The target was the Large polyvalent protein associated domain-containing protein.

Target sequence: MGRITYNTNEEKKMAYISTDEVKEIRKELKETFPNLKFSVKKDHHSSVNVSIVKGDVDFADIFREENNSVDYAQINPYHTEFYGDKKELFEKIVSIIKTAPAKAVNGQAWYNNSDAQIDYFDTAYYISLSVGRWNKPYERSN

Starting binder sequence: QSSEIERIVRLIRRIIRRLKRRGLAPKERLRNLFFRAKEKLYEAFPDFDDKYVRMFDDIADEIDR

Co-folded model of the target and the binder:
């Protein structure tokens, strides 16, 4: 039996994340990492933007060799294995972003059933992860 | 490798600008195209450079205008 969606009459699916789902991500990040401050924001209803904005963790190895005046780096949520000593930190953060939304009323965990070869895109929501923000660098506490 | 990423980013920007200028797609569709392109670059290039992500941020701001 082939895979047939149970739709339903030309329903178009677009990536979407609710305010309640974003709240669950924010809550679990705060509980799991009390030593870090996060900015967790919905972006155009289809993406969640998570930034580590302040904390006691040294991210110098994550920032490039010439970036001391801009303490900012985008983190690849699909390939965390290349972040050295920070691999486990970013893996846990990404795991929370992907699973915490299931705790919201009518929420669900992240999924990605997209297949670009046939121009098929079915992603629950998009994820952006950074240390610092563009124009607002990471602040090392104390 | 980095020149390939740069060509792809510039192409995506050109396409989005054309679609927006011609009124051929609503903002929501342009945002979805932007996010899908960003996701593909992350999957294909583990070292997707912060410089290229900045170029994407400029596109996102432009879509919202």

Every structure and binding outcome described here was predicted by computation rather than measured.

## Design 1

E28G/P46K/V53F underperformed the starting binder in silico. Originally, the binder's loop residue Pro46 lay against target His79 and Phe82 and made a backbone hydrogen bond to Asn76. Val53 in helix 3 rested on target Gln74, while Glu28 in helix 2 only grazed target Met14. The variant had no reliable binding pose, so its new side chains could not be assessed.

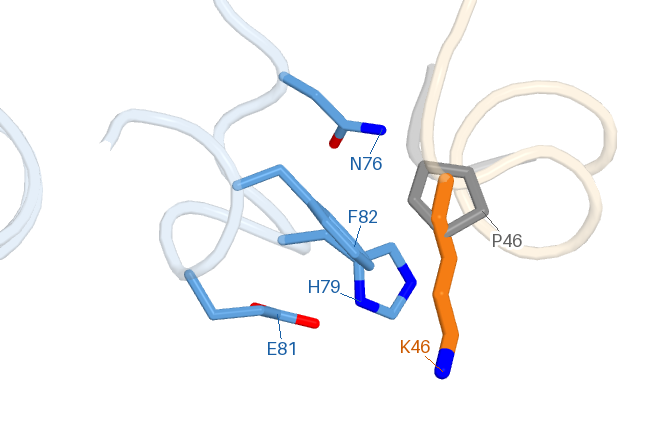
P46K near target Asn76, His79 and Phe82, with the old side chain in gray, the new one in orange and target residues in blue. Dashes in these pictures mark polar contacts in a single prediction; only those that persist from model to model count as bonds in the text.

## Design 2

R36I/K40Y/D64Y was inferior to the starting binder by the score. In helix 2, Arg36 had lain against target Phe121 and Tyr126, with Lys40 at the fringe of the interface. Asp64 in helix 3 had hydrogen-bonded to target His44. With these charged residues made more hydrophobic, the binder could not be placed with confidence.

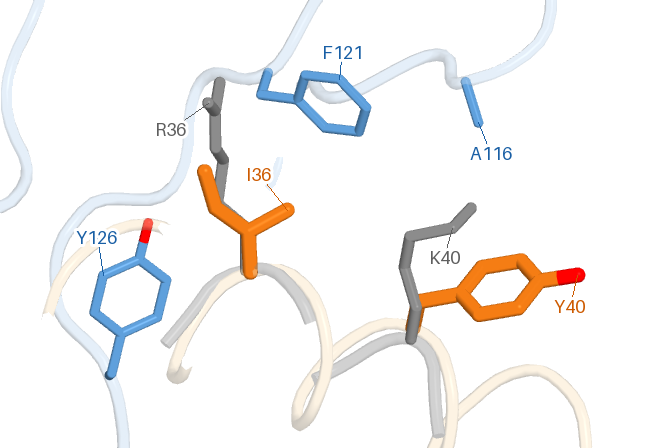
R36I/K40Y beside target Ala116, Phe121 and Tyr126.

## Design 3

R36D/E39I/E43L was predicted to be damaging. Binder Glu39 had hydrogen-bonded to target Tyr78 and Asn112, and binder Glu43 had contacted Tyr78 and His79. An isoleucine side chain cannot form hydrogen bonds, which may have contributed, but three helix 2 residues changed together and no dependable complex emerged.

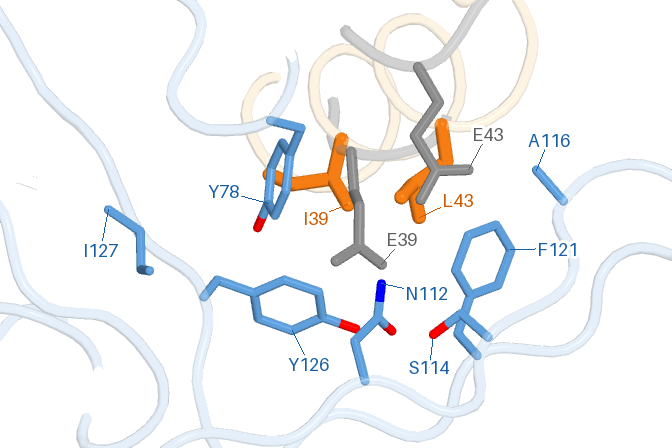
E39I/E43L with target Tyr78, Asn112 and Tyr126.

## Design 4

E28Q/P46M underperformed the starting binder in silico and left the binding mode uncertain. Binder Glu28 had made little contact, whereas Pro46 had engaged target Asn76, His79 and Phe82. Loss of the proline was therefore the likelier cause, although this pair did not isolate it.

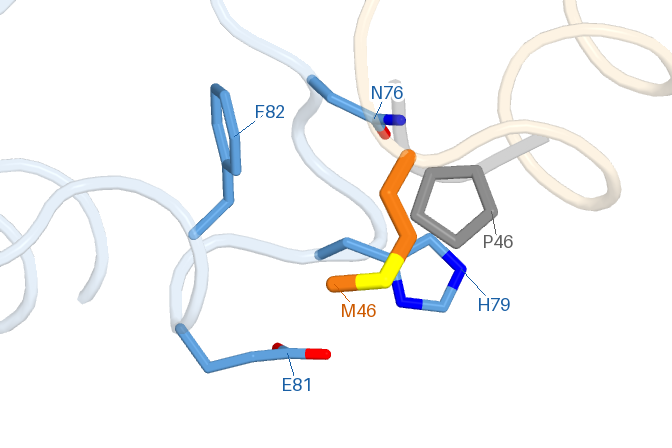
P46M near target Asn76, His79 and Phe82.

## Design 5

P46Y alone was predicted to be damaging. Tyrosine might have been expected to suit the rings of target His79 and Phe82, yet it yielded no convincing pose. Proline is compact and restricts the backbone, so it plausibly both fitted against those rings and shaped the binder's loop for the hydrogen bond to target Asn76.

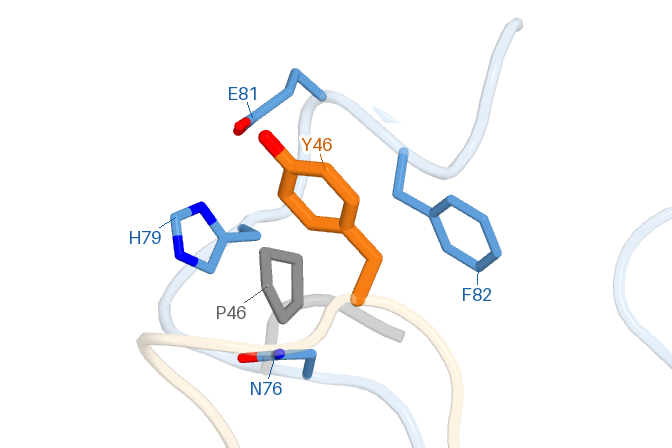
P46Y beside target Asn76, His79 and Phe82.

## Design 6

By the score, N32F/D57M was inferior to the starting binder. Asn32 in helix 2 had touched target Met14 and hydrogen-bonded to Tyr126, while Asp57 in helix 3 had brushed target Trp134. Phenylalanine offered no polar group for the tyrosine hydroxyl, a possible cost that could not be checked without a trustworthy structure.

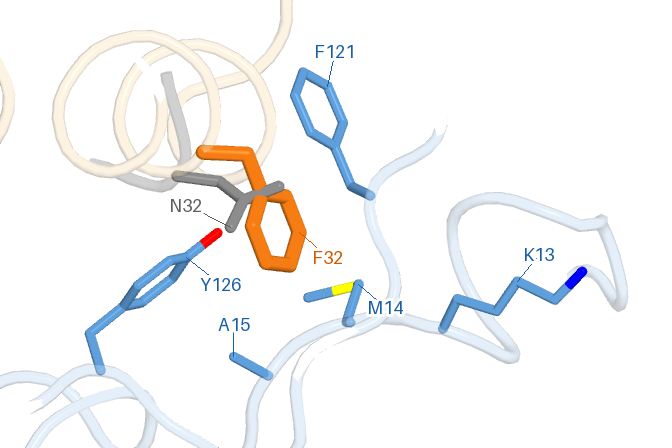
N32F with target Met14, Phe121 and Tyr126.

## Design 7

K38S/E39N/P46Q underperformed in silico. Binder Lys38 had only skimmed target Gln74 and Ser128, but the other changes shortened the side chain that reached target Tyr78 and Asn112 and removed the loop proline. Either might have accounted for the lack of a well-defined complex.

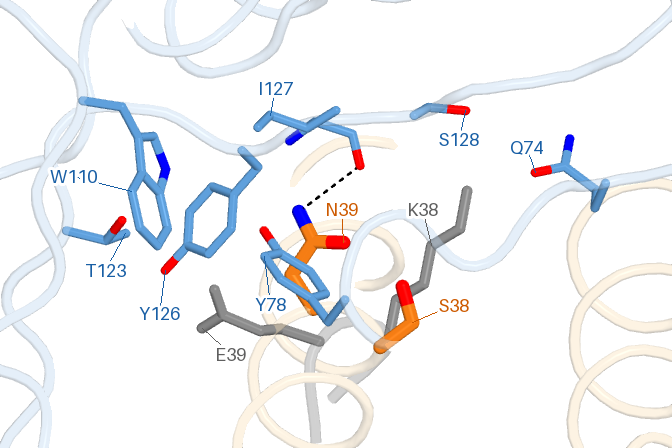
K38S/E39N near target Gln74, Tyr78 and Ser128.

## Design 8

The single change F35I was predicted to be damaging, and the starting binder remained the current lead. Phe35 in helix 2 had rested against target Ser47 and Tyr126. The variant's placement was unreliable, but the result suggested that this surface preferred a broad, flat ring to a smaller, branched hydrophobic group.

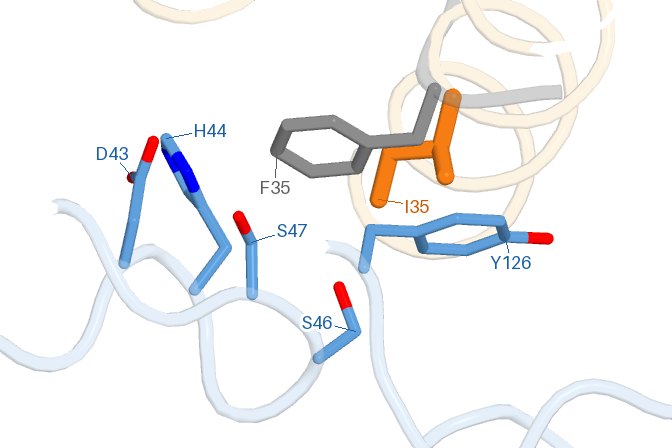
F35I, laid onto the earlier design's pose, with target His44, Ser47 and Tyr126.

## Design 9

E43N outperformed the starting binder in silico and became the current lead. Glu43 in helix 2 had leaned on target Tyr78 and made a backbone hydrogen bond to His79. The shorter, neutral asparagine hydrogen-bonded to His79 without the Tyr78 contact, and the pose shifted.

Binder Arg31 gained a salt bridge to target Asp43 and a hydrogen bond to Ser47, and binder Lys38 bonded to target Gln74. In exchange, binder Asn32 left target Met14, and binder Glu39 lost its bond to Tyr78 and its contact with Tyr126. The benefit may thus have come from the overall repositioning.

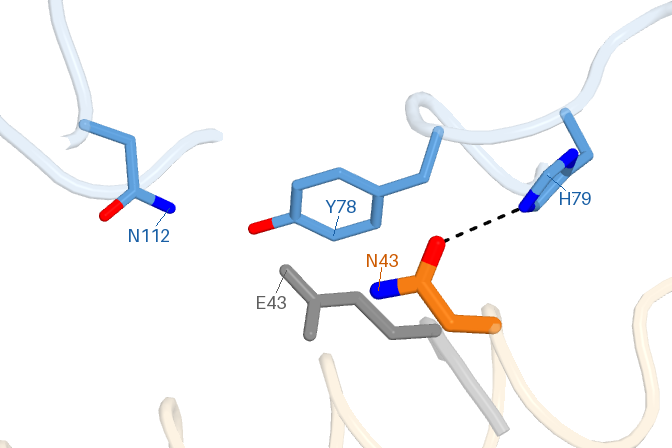
E43N beside target Tyr78, His79 and Asn112.

## Design 10

R36E/D50N was superior by the score, and both changes were carried forward. In the previous lead, binder Arg36 had formed a salt bridge with target Asp119. Glutamate gave this up but hydrogen-bonded to target Ser114 and Thr123, whose hydroxyls suit a carboxylate, while staying against Phe121. In helix 3, the marginal Asp50 became an asparagine that touched target Ala73 and bonded to the backbone of Tyr72 and Gln74. Its amide can donate hydrogen bonds as well as accept them, so either change could have helped.

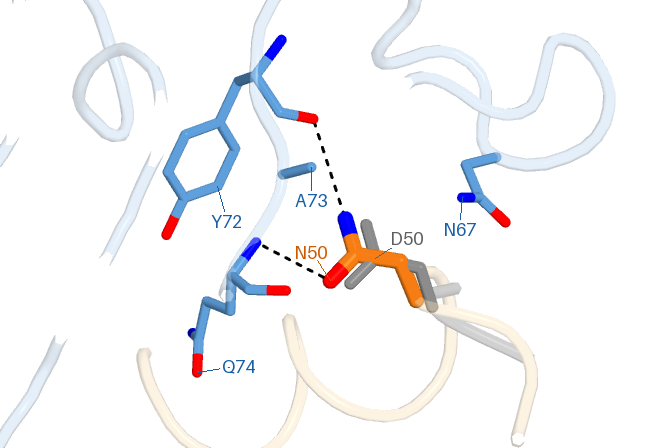
D50N with target Tyr72, Ala73 and Gln74.

## Design 11

E28T/E36L/E39L was predicted to be severely damaging. In the current lead, Glu28 touched target Met14, Glu36 bonded to target Ser114 and Thr123, and Glu39 bonded to target Asn112. No credible pose was found for the variant. The leucines probably left this polar patch without partners, although the threonine's share was unknown.

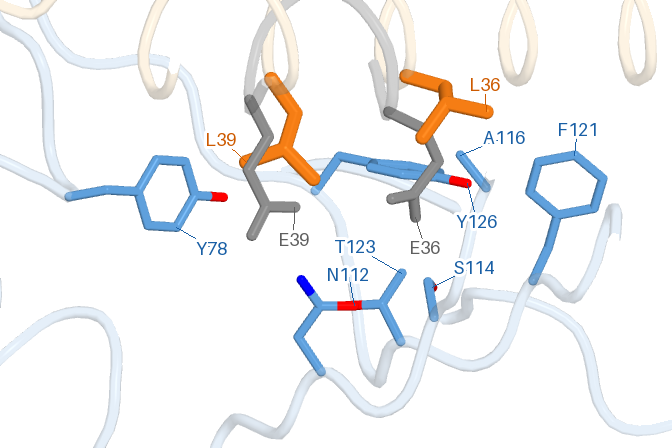
E36L/E39L near target Tyr78, Asn112, Ser114 and Thr123.

## Design 12

E28A/F56V/D58Q underperformed the current lead in silico. Binder Ala28 no longer reached target Met14, Val56 lost a faint contact with target Gln74, and position 58 made no lasting contact in either form. Elsewhere, binder Lys40 settled against target Phe121, while Arg31 lost its bond to target Ser47. These modest differences did not single out a cause.

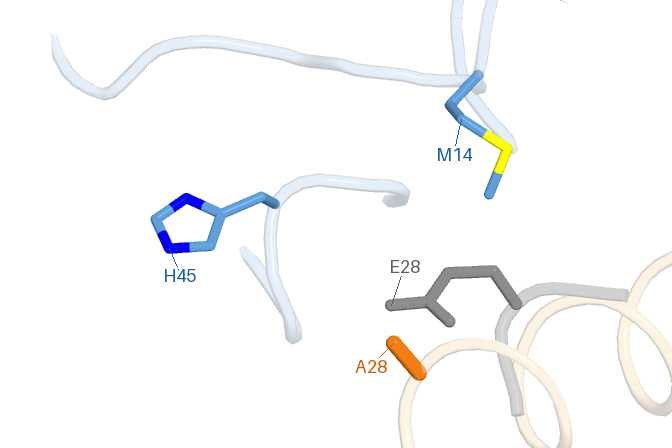
E28A beside target Met14 and His45.

## Design 13

N32D/D64E was predicted to be advantageous and gave the new lead. Binder Asp32 preserved the asparagine's contact with target Phe121 and hydrogen bond to Tyr126. Binder Asp64 had bonded to target His44 but sat close to the like-charged target Asp43. The longer Glu64 simply rested on His44, possibly easing that repulsion.

Binder Leu33 and Glu36 gained packing against target Phe121 and Ser114, respectively. There were apparent costs too: binder Arg29 approached the positive target Lys12, Arg31 lost its links to target Asp43 and Ser47, and Tyr42 lost its bond to target Gln74.

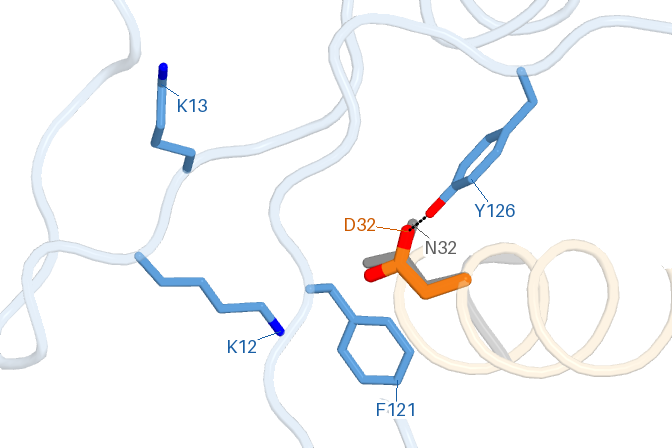
N32D with target Lys12, Phe121 and Tyr126.

## Design 14

E28Q/N43K/D47F outperformed the current lead in silico and replaced it. Binder Gln28 left target Met14 for glancing contacts with Ala15, Ser46 and Tyr126. Binder Lys43 lay against target Tyr78 and made a backbone hydrogen bond to His79. In the binder's loop, Phe47 traded a salt bridge with target Arg64 for packing against it and kept the contact with Phe82, both suitable neighbors for an aromatic ring.

The pose also moved, bonding binder Glu39 to target Tyr78, linking Phe45 through the backbone to target Asn76 and bringing Asn50 onto target Trp134. Binder Arg29 drew away from target Lys12, while Phe35 and Lys38 lost their respective links to target Ser47 and Gln74. No one change could be credited.

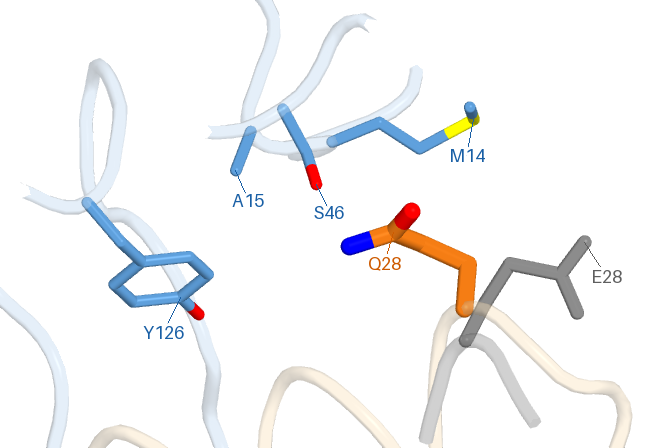
E28Q near target Met14, Ala15, Ser46 and Tyr126.

## Design 15

K43E was predicted to be tolerated, scoring about level with the current lead, which kept its lysine. Both residues lay against target Tyr78 and made the backbone hydrogen bond to His79. Neither interaction requires a particular charge, which probably explained the indifference to its reversal.

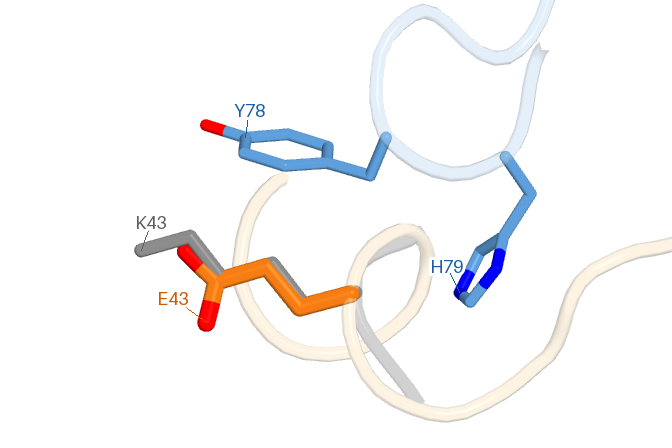
K43E beside target Tyr78 and His79.

## Design 16

E39Q was far inferior by the score and was not kept. Binder Gln39 retained the packing and hydrogen bond with target Tyr78 and added a bond to Thr123. Nearby, binder Asp32 lost its bond to target Tyr126, and Glu36 lost its bond to target Asn112 and its packing on Ser114. New contacts joined binder Gln28, Phe35 and Glu36 to target Ser46, Ser47 and Tyr126, respectively. The charge at position 39 may have organized this polar network, but the contacts alone did not explain so large a loss.

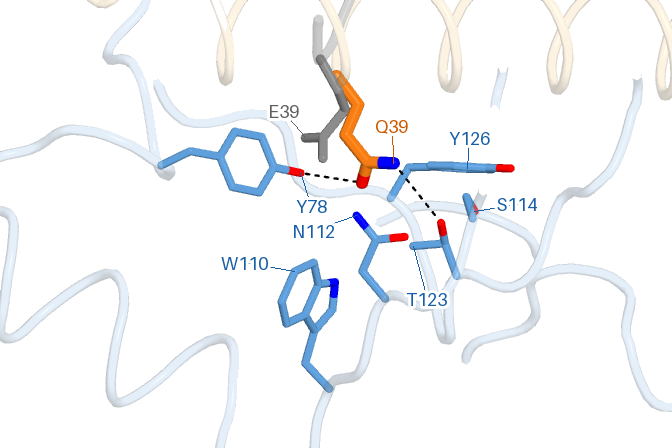
E39Q with target Tyr78, Asn112, Thr123 and Tyr126.

## What the predictions favored

Design 14 was the best overall and far superior to the start by the score. It carried E28Q/N32D/R36E/E43K/D47F/D50N/D64E.

Final binder sequence: QSSEIERIVRLIRRIIRRLKRRGLAPKQRLRDLFFEAKEKLYKAFPFFDNKYVRMFDDIADEIER

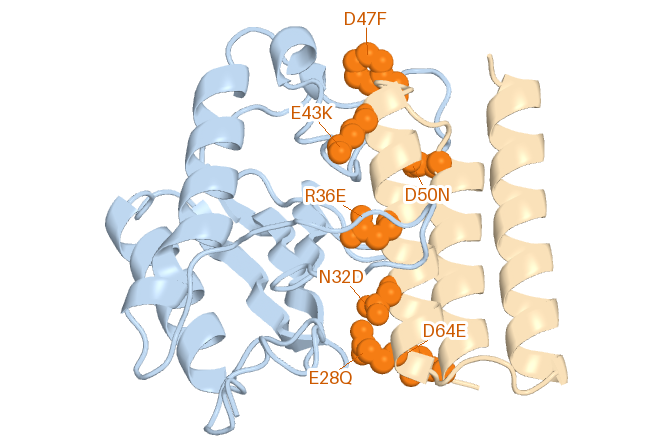
The final complex, with the target in pale blue, the binder in pale orange and the side chains that differ from the start as orange spheres.

Along binder helix 2, the predictions favored acidic hydrogen-bond acceptors: Glu39 for target Tyr78, Glu36 for target Asn112, Ser114 and Thr123, and Asp32 for target Tyr126. The evidence was firmest for Glu39, since the other two arrived with companion changes. Beside them, an aromatic ring at binder position 35 suited target Tyr126, and binder Arg29 and Leu33 covered target Phe121, with the arginine also pairing with Asp119. Binder position 43 accepted a long side chain of either charge.

In the loop, the favored binder kept Pro46 against target His79 and Phe82, placed Phe47 against target Arg64 and Phe82, and held target Asn76 through backbone hydrogen bonds. Helix 3 gathered Asn50, Val53, Arg54 and Asp57 around target Trp134, while binder Arg31 and Glu64 met target His44.

The predictions argued most directly against neutralizing Glu39, even with glutamine, exchanging Phe35 for isoleucine, or replacing Pro46. Every combination that put a hydrophobic side chain at binder position 32, 36 or 39 also underperformed, so polar groups were favored there despite the aromatic target residues around them.